Biochemist: The target is a CdiI immunity protein domain-containing protein: MNQDYPELQQFLAGYFNQDWVHDYKNADDVIDFFISDVSADVLFEVQSELDRLIMTNKTEQELQDYLFADIGCYYYYLNEWKDARTWLKHVASTLKKQSFK

The starting nanobody, numbered sequentially along its chain, is: QVQLVESGGGLVQAGDSLRLSCAASGLTFSSALMGWFRQAPGREREFVASIDWDDSITYGTDSVKGRFAISRDNAKNTMYLQMNSLKPEDTAVYYCAANERISGSKSEVYWGQGTQVTVSS

The two are predicted to dock like this:
Amino acid sequence: MNQDYPELQQFLAGYFNQDWVHDYKNADDVIDFFISDVSADVLFEVQSELDRLIMTNKTEQELQDYLFADIGCYYYYLNEWKDARTWLKHVASTLKKQSFK
Amino acid sequence: QVQLVESGGGLVQAGDSLRLSCAASGLTFSSALMGWFRQAPGREREFVASIDWDDSITYGTDSVKGRFAISRDNAKNTMYLQMNSLKPEDTAVYYCAANERISGSKSEVYWGQGTQVTVSS
Repeated sequence: MNQDYPELQQFLAGYFNQDWVHDYKNADDVIDFFISDVSADVLFEVQSELDRLIMTNKTEQELQDYLFADIGCYYYYLNEWKDARTWLKHVASTLKKQSFK
Repeated sequence: QVQLVESGGGLVQAGDSLRLSCAASGLTFSSALMGWFRQAPGREREFVASIDWDDSITYGTDSVKGRFAISRDNAKNTMYLQMNSLKPEDTAVYYCAANERISGSKSEVYWGQGTQVTVSS
């Protein structure tokens, strides 16, 4: 278990697992399912942890390595996003927006 | 009994500034996730910005970041949206929203009635 980002890891590794493309049409559908699948507490903890990761001084390469190796996220975000931080900000915005539904 | 009341909207010229206020009552404001949304005619409601109980701020798009600033005042139970360098595309009804935590696993969402912002070119 990742000690710095335990709930974020459960989200990213569990929902963007190695087979996610077989279950979901696109990455935003995975995020929407996560939001519908978890409690408010988990959602808020993921939001808090994600904000902390975004605010670190990691370079793009460090962040990519962290997401794929340390977290275990299998979404190759560079197919749709210019870098990791841009995608993660989109995820944060999506989670915050959906917290009002 | 929860009420969110927006104010500060109006008709302004491109380049002008406005400050929107959202006065909240009937909820525990200091522990709520507060947010601004906007909806232009014929468009889907758009997330503008949010601020949480730790003053962590999230903006919906980069186009408002740097022009808009969200803030809150717990002593007045009021959230603000400072809108600078306004453009015609900012024309919309602006809504205040709150997610109030009720228990560890449950929360409630409330919405205001909205305030009209119109930006003339």

Structural biologist: Every structure and outcome here comes from computational prediction, not measurement.

Biochemist: If Leu33Val + Ser107Asn were the only difference from the starting nanobody, would binding remain the same?

Structural biologist: No, predicted binding drops sharply. Leu33 in CDR1 packs against the target's Lys96 and Phe100, while Ser107 in CDR3 only grazes its Ala40. Shorter valine may leave a gap, but the variant has no reliable pose to confirm that.

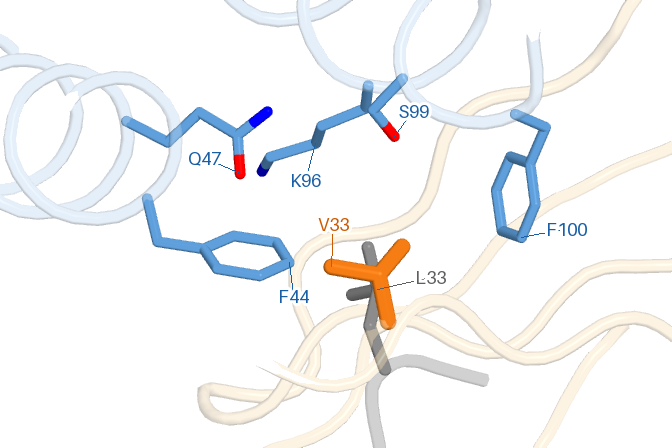
Leu33Val near target Lys96 and Phe100, with the old side chain gray, the new one orange and target residues blue. In every panel, a dashed line is a polar contact in that particular model; a bond that most other predictions lack is treated as absent in the text.

Biochemist: Is Arg101Ala + Val109Leu a tighter or a looser binder?

Structural biologist: Much looser, by prediction, with no trustworthy pose. In CDR3, Arg101 forms a salt bridge with target Asp41 and rests on Phe44, while Val109 contacts target Phe100. Alanine cannot make that bridge, and leucine may crowd the ring.

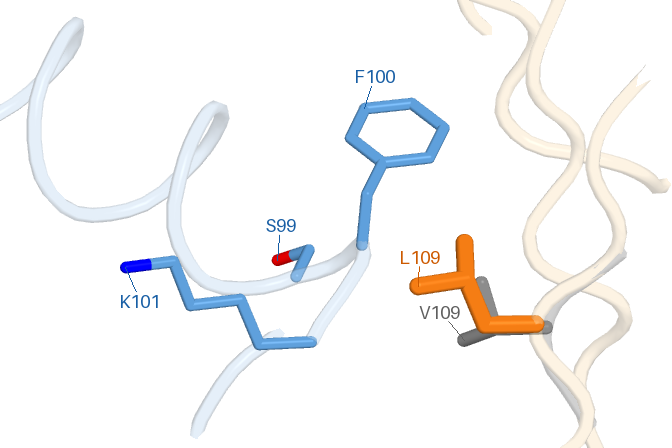
Val109Leu, overlaid on the earlier pose, near target Ser99 and Phe100.

Biochemist: What does Arg101Trp + Val109Thr do to binding?

Structural biologist: It greatly weakens predicted binding, and placement becomes uncertain. Tryptophan removes the charge facing target Asp41, and threonine brings a polar hydroxyl toward target Phe100. Either could be costly.

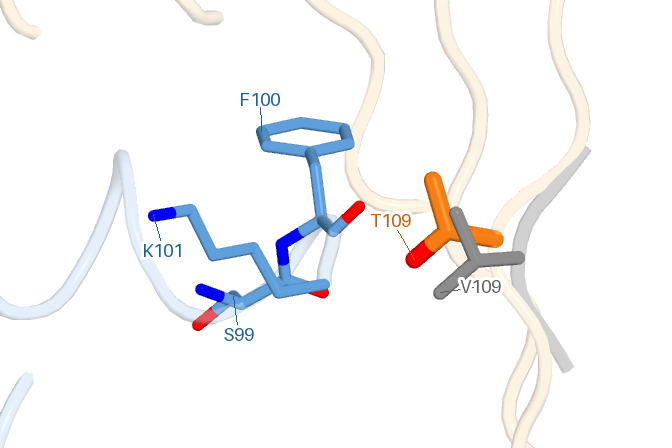
Val109Thr, overlaid on the earlier pose, near target Ser99 and Phe100.

Biochemist: Would binding hold with Gly35Met + Tyr59Gly?

Structural biologist: No, it is expected to fall steeply, with no dependable pose. Gly35 in CDR1 and Tyr59 in CDR2 only brush the target's Phe100 and Ser93, respectively. Those light contacts explain little, though methionine may simply lack room.

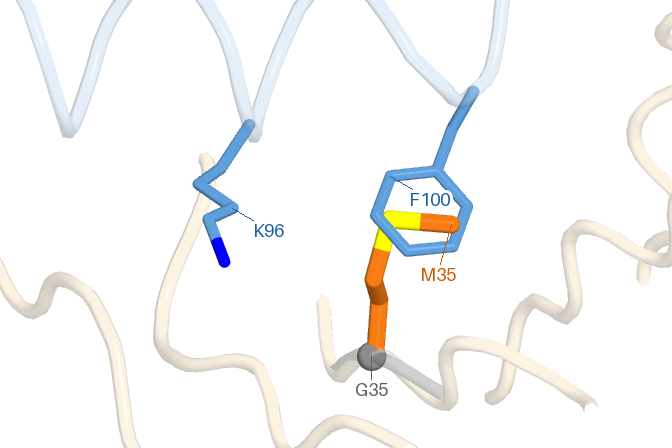
Gly35Met, overlaid on the earlier pose, near target Lys96 and Phe100.

Biochemist: Is Leu33Ile + Val109Tyr tighter or looser?

Structural biologist: Far looser in the model, which finds no convincing arrangement. Both original residues lie against target Phe100. The replacements change branching and add bulk, so shape may matter there as much as hydrophobicity.

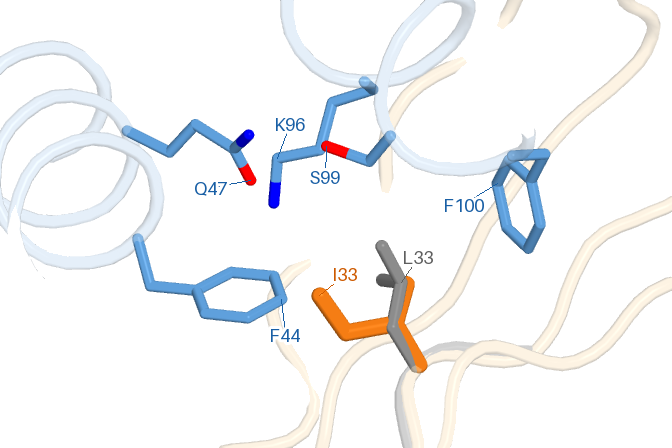
Leu33Ile, overlaid on the earlier pose, near target Lys96 and Phe100.

Biochemist: What is the effect of Asn99Asp + Lys106Leu?

Structural biologist: Predicted binding weakens greatly, and the pose is unresolved. In CDR3, Asn99 hydrogen-bonds to the backbone of target Ser99, while Lys106 skims target Ala40. Aspartate keeps asparagine's shape but trades a hydrogen-bond donor for a charge, which may suit this spot poorly.

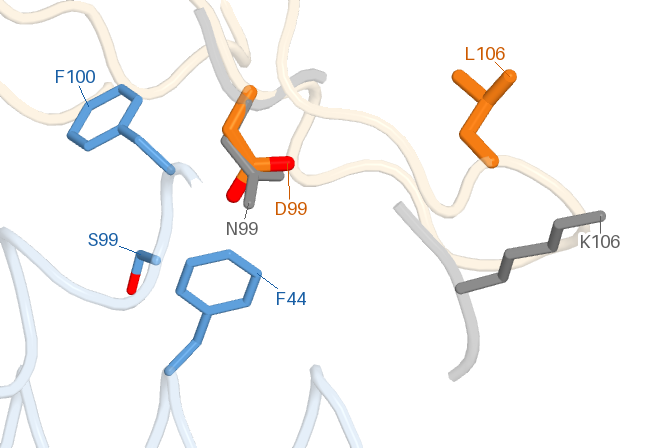
Asn99Asp + Lys106Leu, overlaid on the earlier pose, with target Phe44, Ser99 and Phe100.

Biochemist: Would Asn99Asp + Ser107Arg leave binding unchanged?

Structural biologist: No, computed binding falls a long way, again without a credible pose. Arginine adds bulk near target Ala40. Two losses sharing Asn99Asp cast suspicion on the aspartate, although it never appears alone.

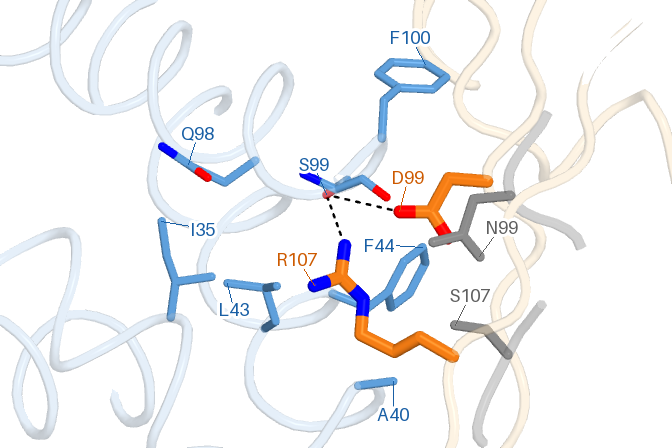
Asn99Asp + Ser107Arg with target Ala40, Phe44, Ser99 and Phe100.

Biochemist: Does Leu33Phe + Gly104Ala bind more tightly or more loosely?

Structural biologist: Much more loosely, the prediction says, with no settled pose. Phenylalanine may be too large for leucine's place against target Lys96 and Phe100. Gly104 in CDR3 hardly meets target Asp41, so alanine's part is unclear.

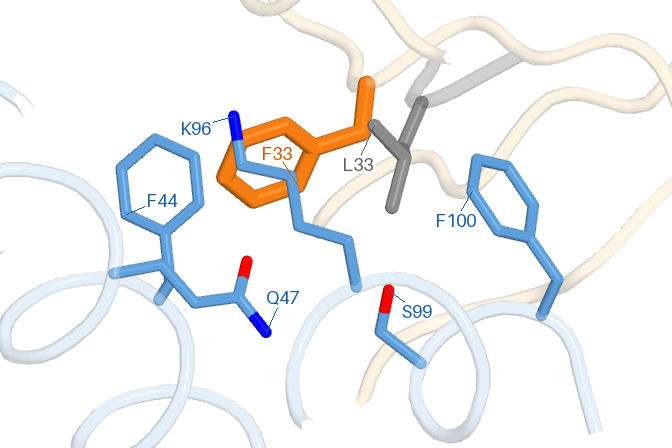
Leu33Phe near target Phe44, Lys96 and Phe100.

Biochemist: What does Arg101Lys + Gly104Ser do?

Structural biologist: It strengthens predicted binding and becomes the running best. Lysine keeps the salt bridge to target Asp41 and the contact with Phe44, and now also packs against Ala40 and Asp41. Binder Ser104 and Ser105 gain backbone-to-backbone hydrogen bonds with Asp41 and Ala40, respectively. The slimmer cation may let the loop settle closer, but the mutations share the credit.

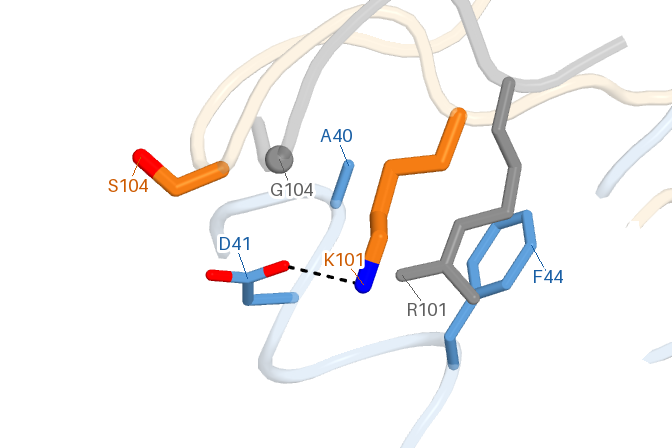
Arg101Lys + Gly104Ser beside target Ala40, Asp41 and Phe44.

Biochemist: If Ser56Ala + Asn99Gly is added to that running best, does binding stay the same?

Structural biologist: No, it is predicted to drop heavily, leaving no reliable pose. Ser56 in CDR2 hydrogen-bonds to target Asp51. Asn99 bonds to the target's Ser99 backbone and, in the running best, packs on its Phe44 and Phe100. Both polar side chains disappear together.

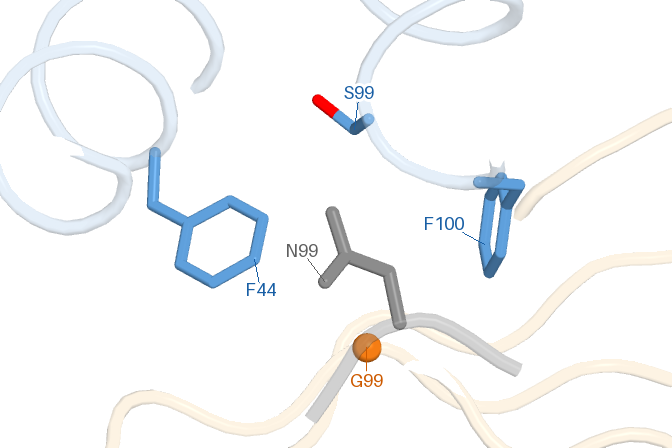
Asn99Gly near target Phe44, Ser99 and Phe100.

Biochemist: Relative to the running best, is Leu33Gln + Ser104Tyr tighter or looser?

Structural biologist: Far looser, as modelled. Gln33 leaves the target's Lys96 and Phe100 to touch Phe44 and hydrogen-bond with Gln47. Tyr104 keeps the backbone bond to target Asp41 and packs against it, and binder Ser50 meets target Phe100. However, Ser56 loses its bond to target Asp51, and binder Lys101 its packing on Ala40 and Asp41. The new contacts apparently cannot replace the old.

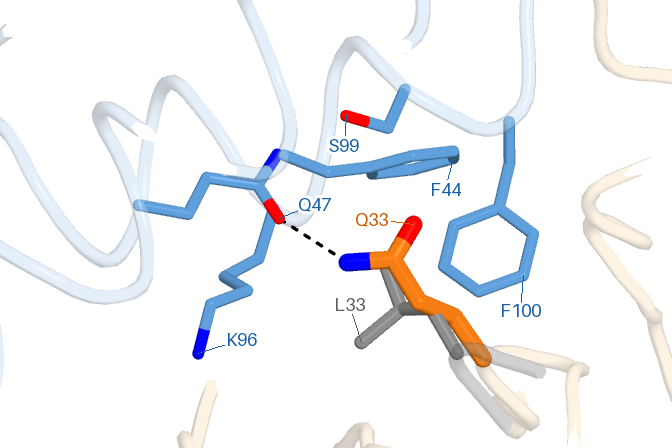
Leu33Gln among target Phe44, Gln47, Lys96 and Phe100.

Biochemist: How does Asp54Glu + Ser105Lys affect binding?

Structural biologist: Predicted binding improves, making this the running best. Asp54 in CDR2 scarcely reaches target Ser48, whereas glutamate, one carbon longer, hydrogen-bonds to it. Lys105 retains the backbone bond to target Ala40. The added reach is a plausible cause, though not an isolated one.

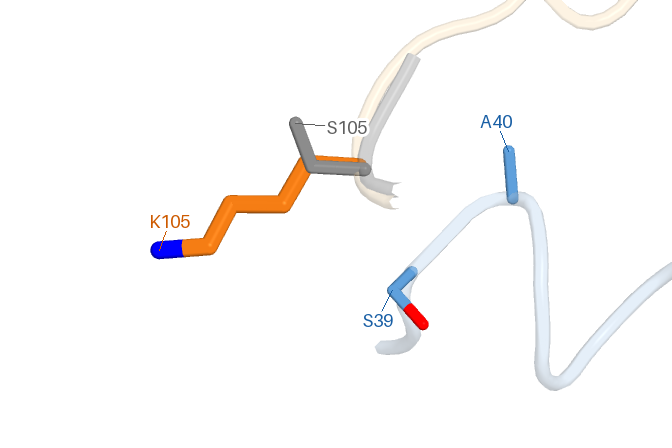
Ser105Lys near target Ser39 and Ala40.

Biochemist: Would binding be the same with Ser56Pro + Ser104Thr?

Structural biologist: No, expected binding is much weaker, and the pose is doubtful. Proline removes the hydroxyl facing target Asp51 and constrains the backbone. Ser104 by now makes backbone bonds to both target Ala40 and Asp41, which branched threonine might disturb.

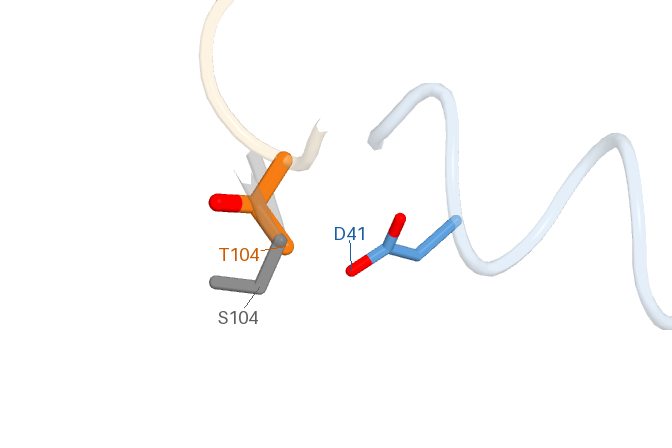
Ser104Thr near target Asp41.

Biochemist: Is Glu54Ile + Asn99Ser tighter or looser?

Structural biologist: Looser, by prediction. Isoleucine loses the hydrogen bond to target Ser48 and finds no lasting contact. The binder's new serine keeps the bond to the target's Ser99 backbone and the packing on Phe100, but misses Phe44. Both losses could contribute.

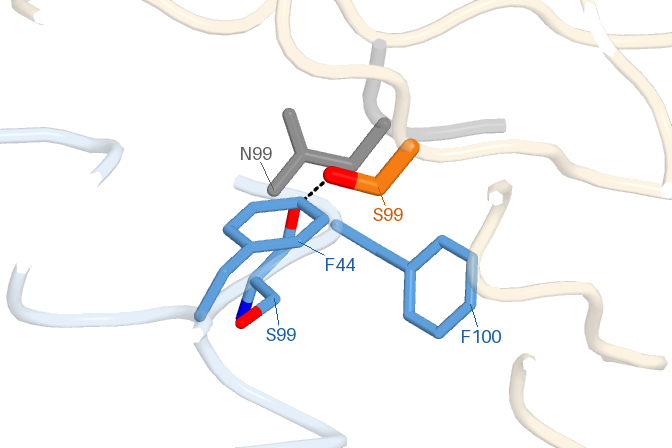
Asn99Ser near target Phe44, Ser99 and Phe100.

Biochemist: What does Lys105Gly + Ser107Val do to binding?

Structural biologist: It weakens computed binding greatly. Gly105 loses the backbone bond to target Ala40. Val107 goes beyond serine's light touch, packing on the target's Ala40, Asp41 and Phe44 and making a backbone bond to Asp41, while binder Lys101 gains a salt bridge to target Glu45. Yet both CDR2 bonds, to target Ser48 and Asp51, vanish, as does Asn99's packing on Phe44. The binder seems to shift at the expense of those anchors.

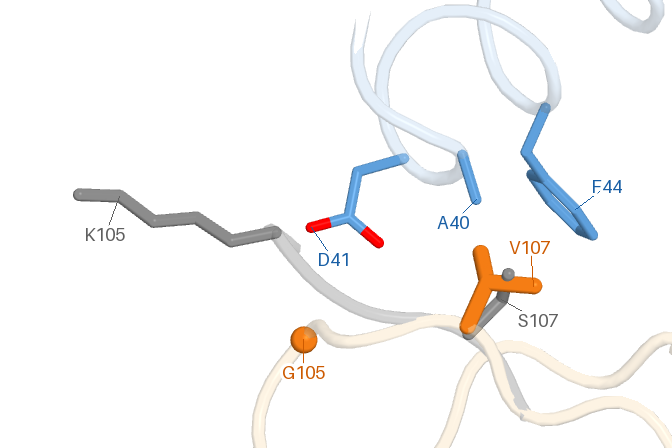
Lys105Gly + Ser107Val, with the old binder overlaid on the new pose, near target Ala40, Asp41 and Phe44.

Biochemist: If Ser50Thr + Tyr59Phe were the only difference from the running best, would binding hold steady?

Structural biologist: No, predicted binding increases, and both mutations carry forward. Ser50 in CDR2 only grazes target Lys96 and Phe100; threonine packs on Phe100, perhaps filling a gap with its extra methyl. Phe59, like tyrosine, just brushes target Ser93. Target Lys96 loses a salt bridge with binder Asp52 but gains packing from Phe47 and a hydrogen bond from Thr58.

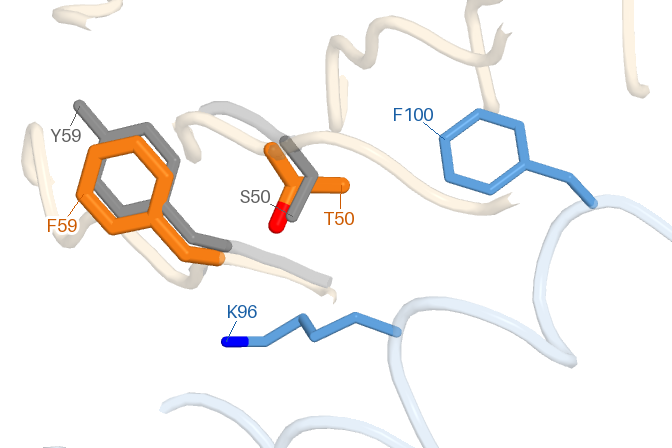
Ser50Thr + Tyr59Phe with target Lys96 and Phe100.

Biochemist: Is Lys101His + Ser104Gln a tighter or a looser binder?

Structural biologist: Much looser, in the prediction. Histidine still packs on target Ala40, Asp41 and Phe44, but, being mostly neutral, offers Asp41 a hydrogen bond in place of the salt bridge. Gln104 keeps a backbone bond to Asp41, while positions 104 and 105 both lose theirs to Ala40. Charge and loop fit probably both matter.

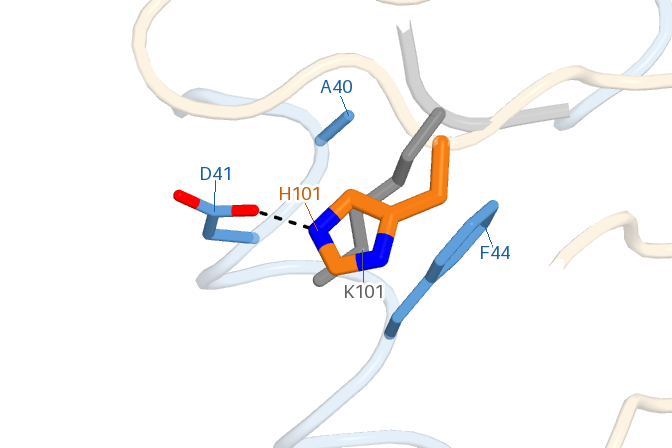
Lys101His beside target Ala40, Asp41 and Phe44.

Biochemist: Which design is best overall?

Structural biologist: The one carrying Ser50Thr + Asp54Glu + Tyr59Phe + Arg101Lys + Gly104Ser + Ser105Lys. It is predicted to bind far better than the start, with a confidently modelled interface.

Its sequence is: QVQLVESGGGLVQAGDSLRLSCAASGLTFSSALMGWFRQAPGREREFVATIDWEDSITFGTDSVKGRFAISRDNAKNTMYLQMNSLKPEDTAVYYCAANEKISSKKSEVYWGQGTQVTVSS

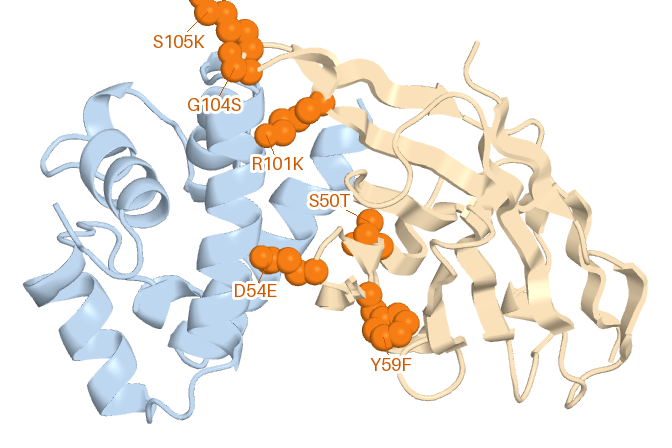
The final complex, with the target pale blue, the binder pale orange and side chains that differ from the start as orange spheres.

Biochemist: What does this target want from a binder?

Structural biologist: The predictions favor a snug, largely hydrophobic pocket for target Phe100, formed by binder Leu33, Phe37, Thr50, Ala97, Val109 and Trp111. Binder Phe47 and Thr58 hold target Lys96, and Trp53 covers target Phe44.

In CDR3, they favor neutral Asn99 against the target's Ser99 backbone, a positive lysine at 101 facing target Asp41, and small Ser104, whose backbone joins that of Lys105 in bonding to the target's Ala40–Asp41 stretch. In CDR2, they favor Glu54 reaching target Ser48 and Ser56 bonding to target Asp51.

Because the mutations come in pairs, individual preferences remain inferences. Still, the predictions argue against replacing binder Leu33, Asn99 or Val109, removing the charge at 101, enlarging Ser104, or gaining local contacts at the cost of the CDR2 hydrogen bonds.